# A helical minibinder against a DUF2147 protein

The target is a DUF2147 domain-containing protein from *Phenylobacterium*. Its binding site is a face of β-strands that displays aromatic and aliphatic side chains, bordered by loops containing glycines and acidic residues.

Target sequence: MGPLILAAGLALTLQGISAPDYEGIARDSLGAWSFTSGKIEGKGSVKTTSVGTLFDTPTPFNGNPTPVAWATHTVVFDCQAKTATFLSGANYAVGGALINAAQPAPAAPWTDYTSGFRAVAAEVCAMPQP

The binder is a 90-residue miniprotein that lays its first two helices against this face.

Starting binder sequence: MSLLLLEFIDRVLKFLENIRENEDFKRIARELINVLIRFLKKRKSEIAKEFIEYLEKILELLDKGEYEEAKEVIKELRKIVEEEIEEAKR

Computed backbone of the complex, before any changes:
């Protein structure tokens, strides 16, 4: 679990974006990029999308001792409860080889995750409710 | 175009420079390139259009199995992106 400190630099990244199209890209101090890699779907306060994590340097991740270069997960965000539920995913080595399928995880508060992931969650949840 | 997006594009291109002749890499590369194109299509700039043209060329080369040529186009695009990053930091 990374630190909860949010860098002020994230505010600089929205200059070219006027909405309504959401773009969730964030970098954290742990050398990873978190980003939405799929369409954001959902109704009310519950949103579902794919979230990617791309590491600057392949890194043990999600319990994998083999370094992960890129990971993707289908994530359900509960924007009212501020929780995320990881449904499915995959971890990939440098060069693209599949390491494994990521195991589902139960709902957990956003504070359990890195600053980059939390920024993506906040951006996903900023979408207007239908 | 924001500095954050430029740095993300550069990071993805660095990952793709390790391109290899295998279907797993091709599938992942295609997914990541399409993510970049999605982000870029929301921009209203000539440089974003130029980046999209490079990315579409890379996709075409990957689909044809022309991995060395795709790698060269990736390197060309990275050079442009790195110049844009340096300009944005000034």
């Amino acid at each position: 679990m990374g630190p909860l400190i949010l860098a002020a630099g994230l505010a600089l990244t929205l200059q070219g974006i006027s909405a309504p199209d959401y773009e969730g890209i964030a970098r954290d101090s742990l050398g990873a990029w978190s980003f939405t890699s799929g369409k954001i779907e959902g109704k009310g306060s519950v949103k579902t999308t794919s979230v990617g994590t791309l590491f600057d340097t392949p890194t043990p991740f999600n319990g994998n001792p083999t370094p992960v270069a890129w990971a993707t997960h289908t994530v359900v965000f509960d924007c009212q409860a501020k929780t995320a539920t990881f449904l499915s995913g995959a971890n990939y080595a440098v060069g693209g080889a599949l390491i494994n399928a990521a195991q589902p995880a139960p709902a957990a508060p956003w504070t359990d995750y890195t600053s980059g992931f939390r920024a993506v969650a906040a951006e996903v949840c900023a979408m207007p409710q239908p | 175009m924001s500095l954050l997006l430029l740095e993300f594009i550069d990071r993805v291109l660095k990952f793709l420079e390790n391109i290899r002749e295998n279907e797993d890499f091709k599938r992942i590369a295609r997914e990541l390139i399409n993510v970049l194109i999605r982000f870029l299509k929301k921009r209203k700039s000539e440089i974003a259009k130029e980046f999209i043209e490079y990315l579409e060329k890379i996709l075409e080369l990957l689909d044809k199995g022309e991995y060395e040529e795709a790698k060269e186009v990736i390197k060309e695009l990275r050079k442009i992106v790195e110049e844009e990053i340096e300009e944005a930091k000034r």

Every structure and binding outcome described here comes from prediction, and none has been measured. Each variant makes one replacement in the baseline, meaning the best design up to that point.

## The second helix and the amino terminus

The first variant, V35I, enlarges a binder valine that rests against target Phe35 and Ser37. The predicted effect is that binding gets neither stronger nor weaker. Isoleucine meets the same residues, so its extra carbon apparently finds nothing new to cover. Valine stays.

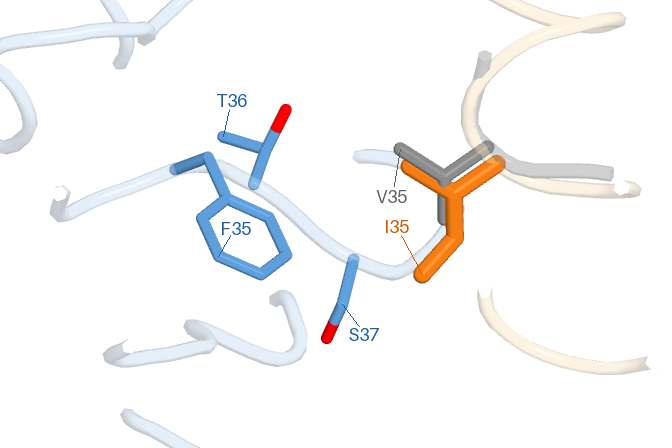
V35I beside target Phe35, Thr36 and Ser37, with the old side chain in gray, the new one in orange and the target's residues in blue. Throughout, dashed lines are the polar contacts of just the one model drawn; some don't hold up in repeat predictions, and the text doesn't count them.

R27F replaces the binder's Arg27, which only grazes target Tyr92. Placed in the baseline, it shifts predicted binding favorably. Phenylalanine also does no more than graze Tyr92, but contacts change elsewhere: binder Ile19 settles against target Gly95 and Gly96, binder Phe25 leaves Gly95, and binder Glu7 forms a salt bridge with the target's own Arg27. The benefit may therefore come indirectly, from the way the binder sits. R27F is carried forward.

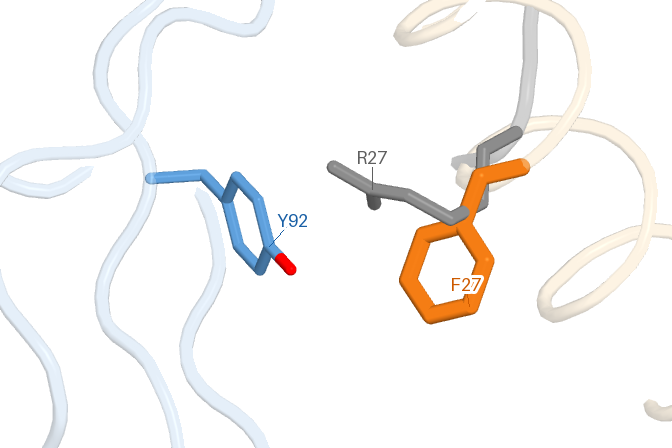
R27F near target Tyr92.

F27W puts a larger ring at this lightly engaged position. Following the replacement, the binder is expected to bind about as strongly as before. Tryptophan lies against target Trp70 and Tyr92, and binder Arg20 gains a backbone hydrogen bond to target Gly95. These added contacts bring no evident advantage, and the baseline keeps Phe27.

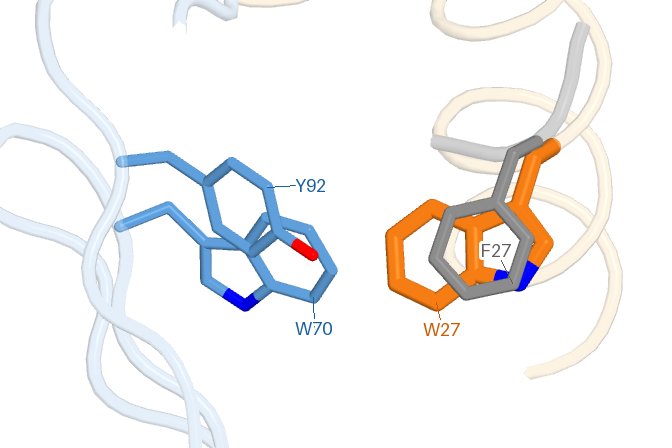
F27W with target Trp70 and Tyr92.

S2D adds a negative charge near the binder's amino terminus, where Ser2 has no lasting contact with the target. Compared with the baseline, the variant shows essentially no change in computed affinity. Aspartate finds no steady partner either, which probably explains the result, and it is not adopted.

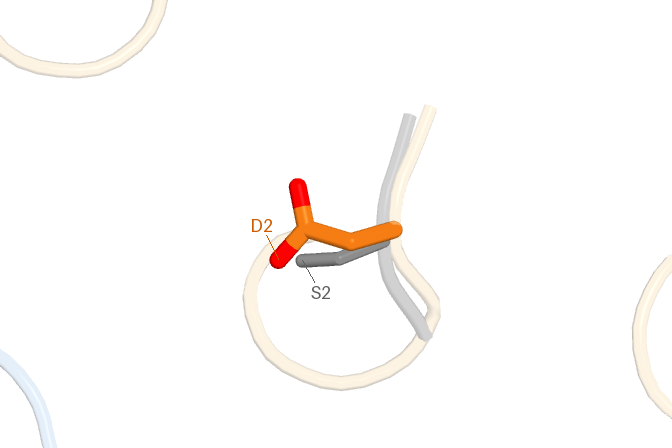
S2D, with the old binder laid onto the new pose and no target residue close enough to be drawn.

D24N exchanges a carboxylate for an amide early in the second helix, where binder Asp24 makes no consistent target contact. The predicted effect is stronger binding. Asparagine forms a hydrogen bond to the backbone of target Gly96. An amide can donate to a backbone carbonyl, as a carboxylate cannot, which plausibly suits this glycine-rich loop. D24N joins the baseline.

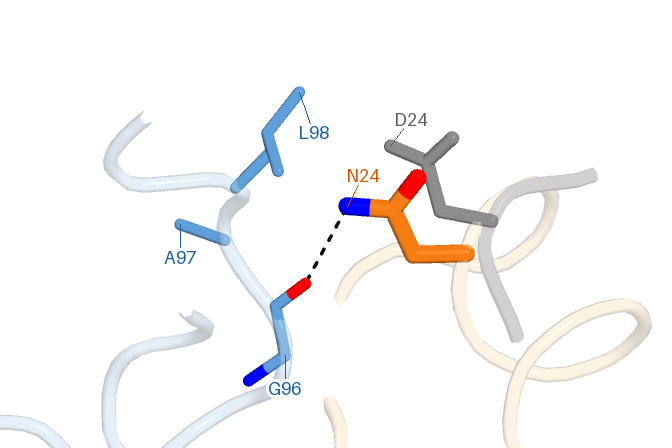
D24N beside target Gly96, Ala97 and Leu98.

## Both helices over the strands and their borders

F15K substitutes lysine for a first-helix ring that lies on target Leu54, Ala69 and Trp70. In the baseline, this replacement shifts modelled binding unfavorably. Lysine turns toward target Asp56 and hydrogen bonds to the backbone there and at Phe55, while binder Arg11 loses its hold on target Leu54 and Phe55. The new polar contacts seem not to repay the uncovering of a hydrophobic patch. Phe15 is retained.

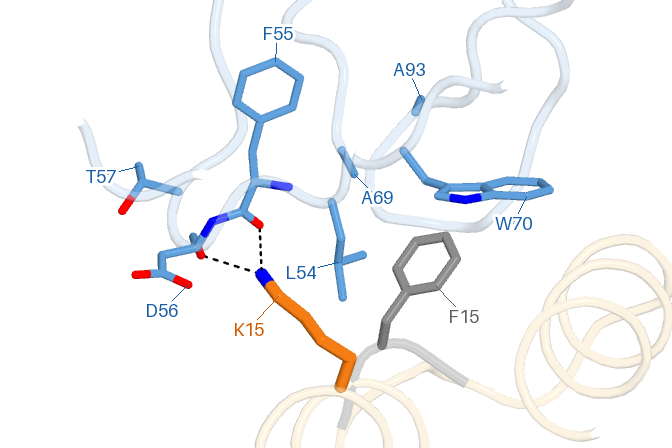
F15K among target residues including Leu54, Phe55, Asp56, Ala69 and Trp70.

L5R introduces a charge where binder Leu5 brushes target Glu23 and Ile25. With this replacement, the binder is predicted to bind more weakly. Arginine only skims Glu23, forming no salt bridge, and binder Phe39 loses contact with target Gly24. A nonpolar residue may help organize this edge of the interface, and leucine stays.

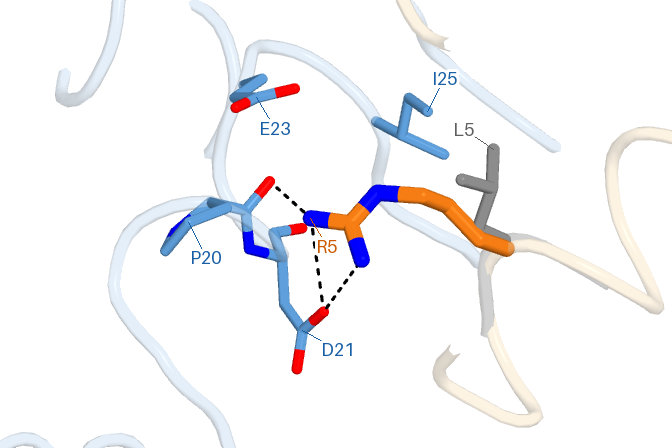
L5R near target Pro20, Asp21, Glu23 and Ile25.

L32R replaces a second-helix leucine seated against target Phe35 and Trp70. Relative to the baseline, the variant shows a large loss of predicted affinity. No reliable bound arrangement emerges, so its contacts cannot be described. Presumably a long, charged side chain is hard to bury against these aromatic rings. The replacement is discarded.

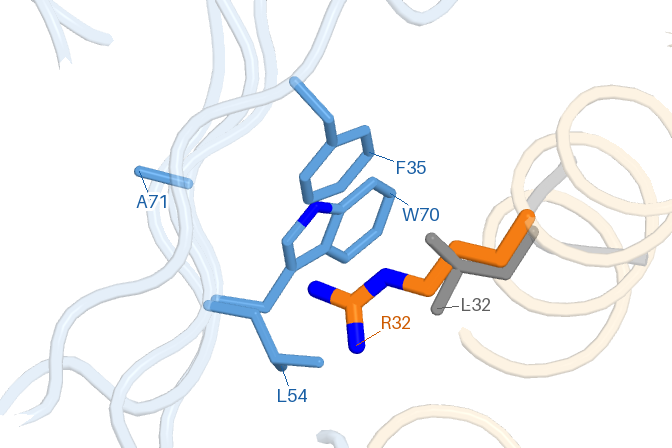
L32R laid onto the earlier design's pose, with target Phe35, Leu54, Trp70 and Ala71.

F39L trims a binder side chain that covers target Glu23, Gly24 and Ile25. The computed effect is that binding gets stronger. Leucine keeps only the Gly24 contact, but binder Val12 now reaches target Leu54, and binder Glu31 hydrogen bonds to target Ser37. Binder Arg11 and Ile28 give up contacts with target Phe55 and Gly96, respectively. The smaller residue may let the helices settle better on the strands. F39L is carried forward.

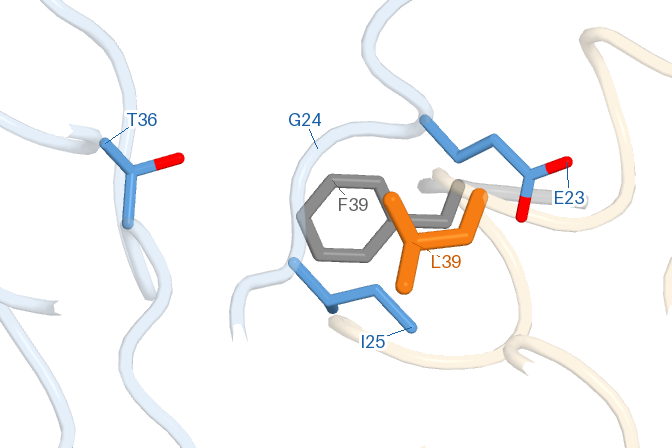
F39L with target Glu23, Gly24, Ile25 and Thr36.

## The first helix and the adjoining terminus

F15V puts a short, branched side chain in place of the binder ring that spans target Leu54, Ala69 and Trp70. Introduced into the baseline, it shifts predicted binding sharply for the worse. Valine reaches only Leu54, and contacts fall away elsewhere, including those of binder Val12 with Leu54 and binder Ile19 with target Gly96. Valine appears too small to cover the patch and is not kept.

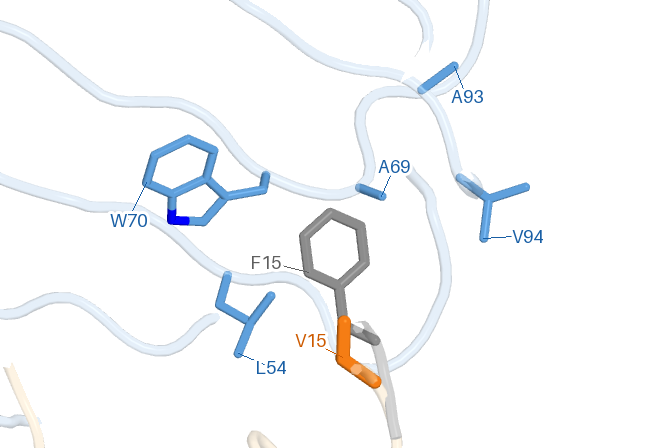
F15V with target Leu54, Ala69, Trp70, Ala93 and Val94.

L5I changes the branching of binder Leu5, which sits just within reach of target Glu23 and Ile25. Afterward, the binder is expected to hold the target about as strongly as before. Isoleucine makes fuller contact with both residues. Taken with L5R, this suggests that nonpolar character matters more here than exact shape. The baseline is unchanged.

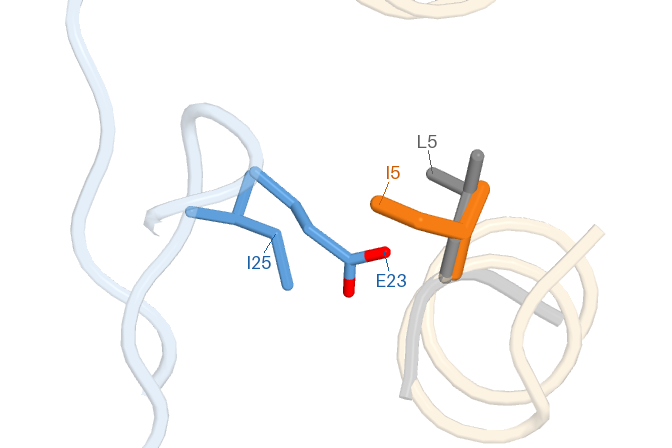
L5I beside target Glu23 and Ile25.

F15L offers leucine to the patch of target Leu54, Ala69 and Trp70 that binder Phe15 occupies. Against the baseline, this variant shows a large loss of modelled affinity. Leucine leaves those partners and touches target Val94, while the salt bridge from binder Glu7 to target Arg27 disappears. Hydrophobicity alone seems insufficient without the reach and flat face of the ring, so Phe15 remains.

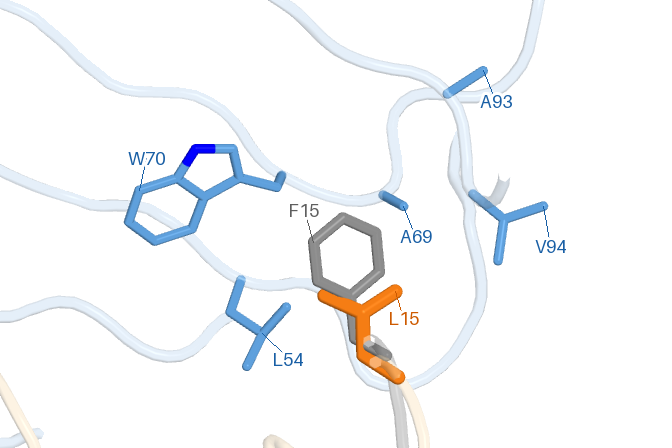
F15L with target Leu54, Ala69, Trp70, Ala93 and Val94.

S2H replaces binder Ser2, which in the present baseline hydrogen bonds to target Glu23. The predicted effect is weaker binding. Histidine makes no persistent target contact, and the lost bond is the likely cost. That bond is absent from the baseline used for S2D, which may explain why the two replacements fare differently. Serine is kept.

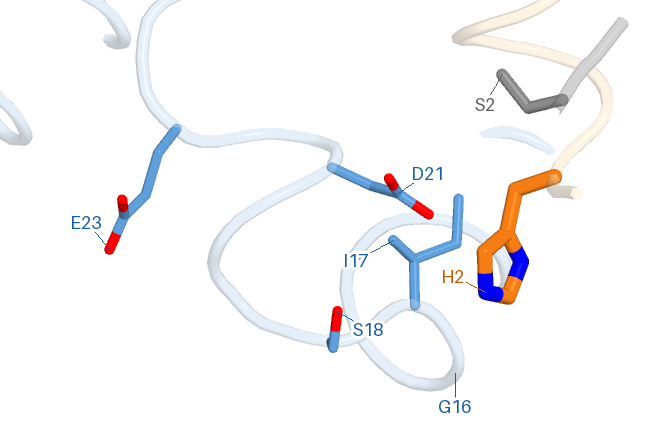
S2H near target Gly16, Ile17, Ser18, Asp21 and Glu23.

## Side chains around the aromatic face

E31D shortens binder Glu31, which lies along target Trp70 and hydrogen bonds to target Ser37 and Thr72. Placed in the baseline, it moves computed binding in an unfavorable direction. Aspartate holds none of these contacts. Although the charge is the same, a chain shorter by one methylene apparently cannot reach the hydroxyl groups. Glutamate stays.

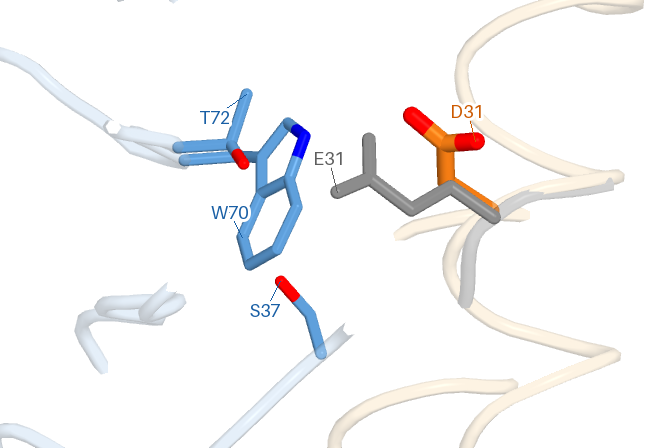
E31D with target Ser37, Trp70 and Thr72.

L39I moves the branch point of binder Leu39, which rests on target Gly24. Following this replacement, the binder is predicted to bind more weakly. Isoleucine only brushes target Glu23 and Ile25, and binder Leu4 loses contact with Ile25. Branching close to the backbone probably fits this loop less well, and leucine is retained.

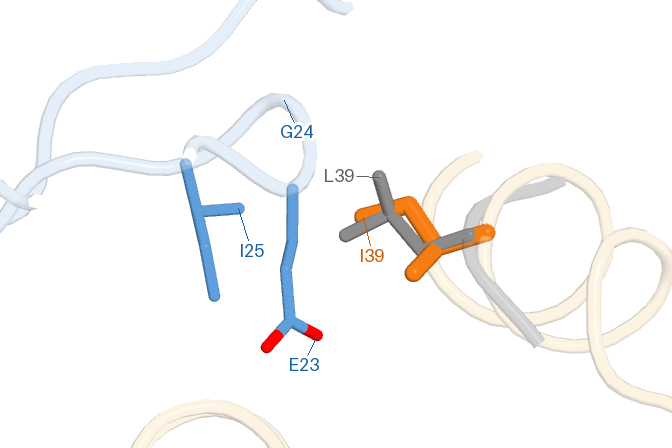
L39I beside target Glu23, Gly24 and Ile25.

V12W greatly enlarges binder Val12, whose partner is target Leu54. In comparison with the baseline, the variant shows a steep loss of predicted affinity. Tryptophan touches target Phe35, Leu54 and Trp70, but binder Phe15 loses Leu54, and binder Glu21 parts from target Gly96 and Ala97. The bulky ring seems to gain its contacts by disturbing those of other residues. It is not adopted.

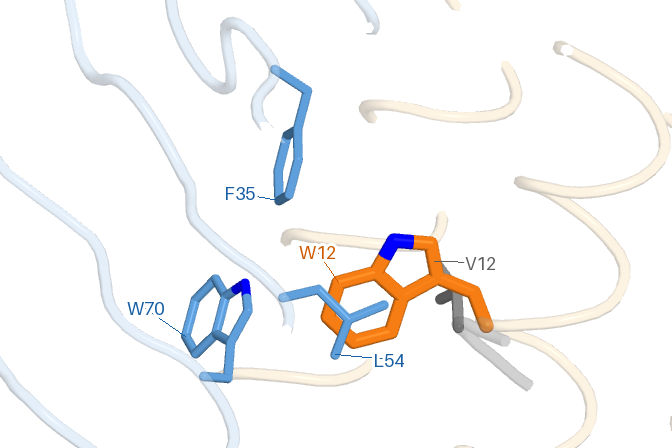
V12W with target Phe35, Leu54 and Trp70.

E31I makes a nonpolar residue of the binder glutamate that engages target Ser37, Trp70 and Thr72. The expected effect is that binding gets weaker. Isoleucine still lies against Trp70 but cannot hydrogen bond to either hydroxyl. As with E31D, the missing bonds are the probable cause, and Glu31 remains.

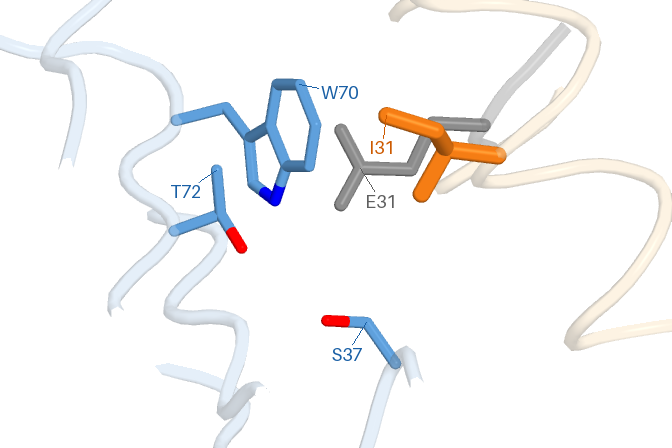
E31I with target Ser37, Trp70 and Thr72.

E7N removes the charge of binder Glu7, which pairs with target Arg27 and leans on target Trp33. In the baseline, it leaves predicted binding about where it was. Asparagine keeps the Trp33 contact without the salt bridge, suggesting that this ion pair contributes little. The replacement is not carried forward.

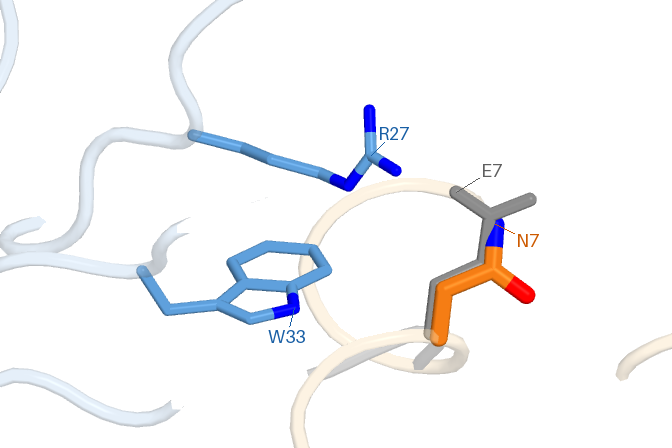
E7N beside target Arg27 and Trp33.

## The interface as a whole

The best design combines R27F, D24N and F39L. It is predicted to bind far more strongly than the starting binder, and its interface is modelled with confidence.

Final binder sequence: MSLLLLEFIDRVLKFLENIRENENFKFIARELINVLIRLLKKRKSEIAKEFIEYLEKILELLDKGEYEEAKEVIKELRKIVEEEIEEAKR

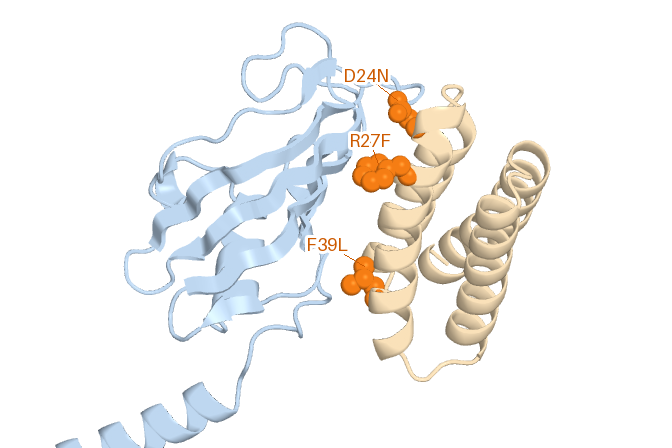
The whole final complex, with the target in pale blue, the binder in pale orange and the side chains that differ from the start as orange spheres.

The predictions favor a closely fitted hydrophobic center. Binder position 15 calls for phenylalanine over target Leu54, Ala69 and Trp70, position 32 for a nonpolar residue such as leucine against target Phe35 and Trp70, and position 12 for a small one such as valine. Binder Leu4, Phe8 and Ile28 extend this surface, and binder Arg11 and Arg43 pair with target Asp56 and Glu23, although no variant tests these five positions.

Around that center, the predictions favor polar groups of the right length and kind: binder Glu31 for target Ser37 and Thr72, binder Asn24 for the backbone of target Gly96, and binder Ser2 for target Glu23. They also prefer leucine at binder position 39, an aromatic ring at 27, and leucine or isoleucine at 5. The changes to avoid are positive charge at binder positions 5, 15 or 32, an aliphatic substitute for Phe15, great bulk at 12, isoleucine at 39, and a shorter or nonpolar residue at 31. Added contact alone is a poor guide on this surface, where a side chain is best judged by how the whole interface settles around it.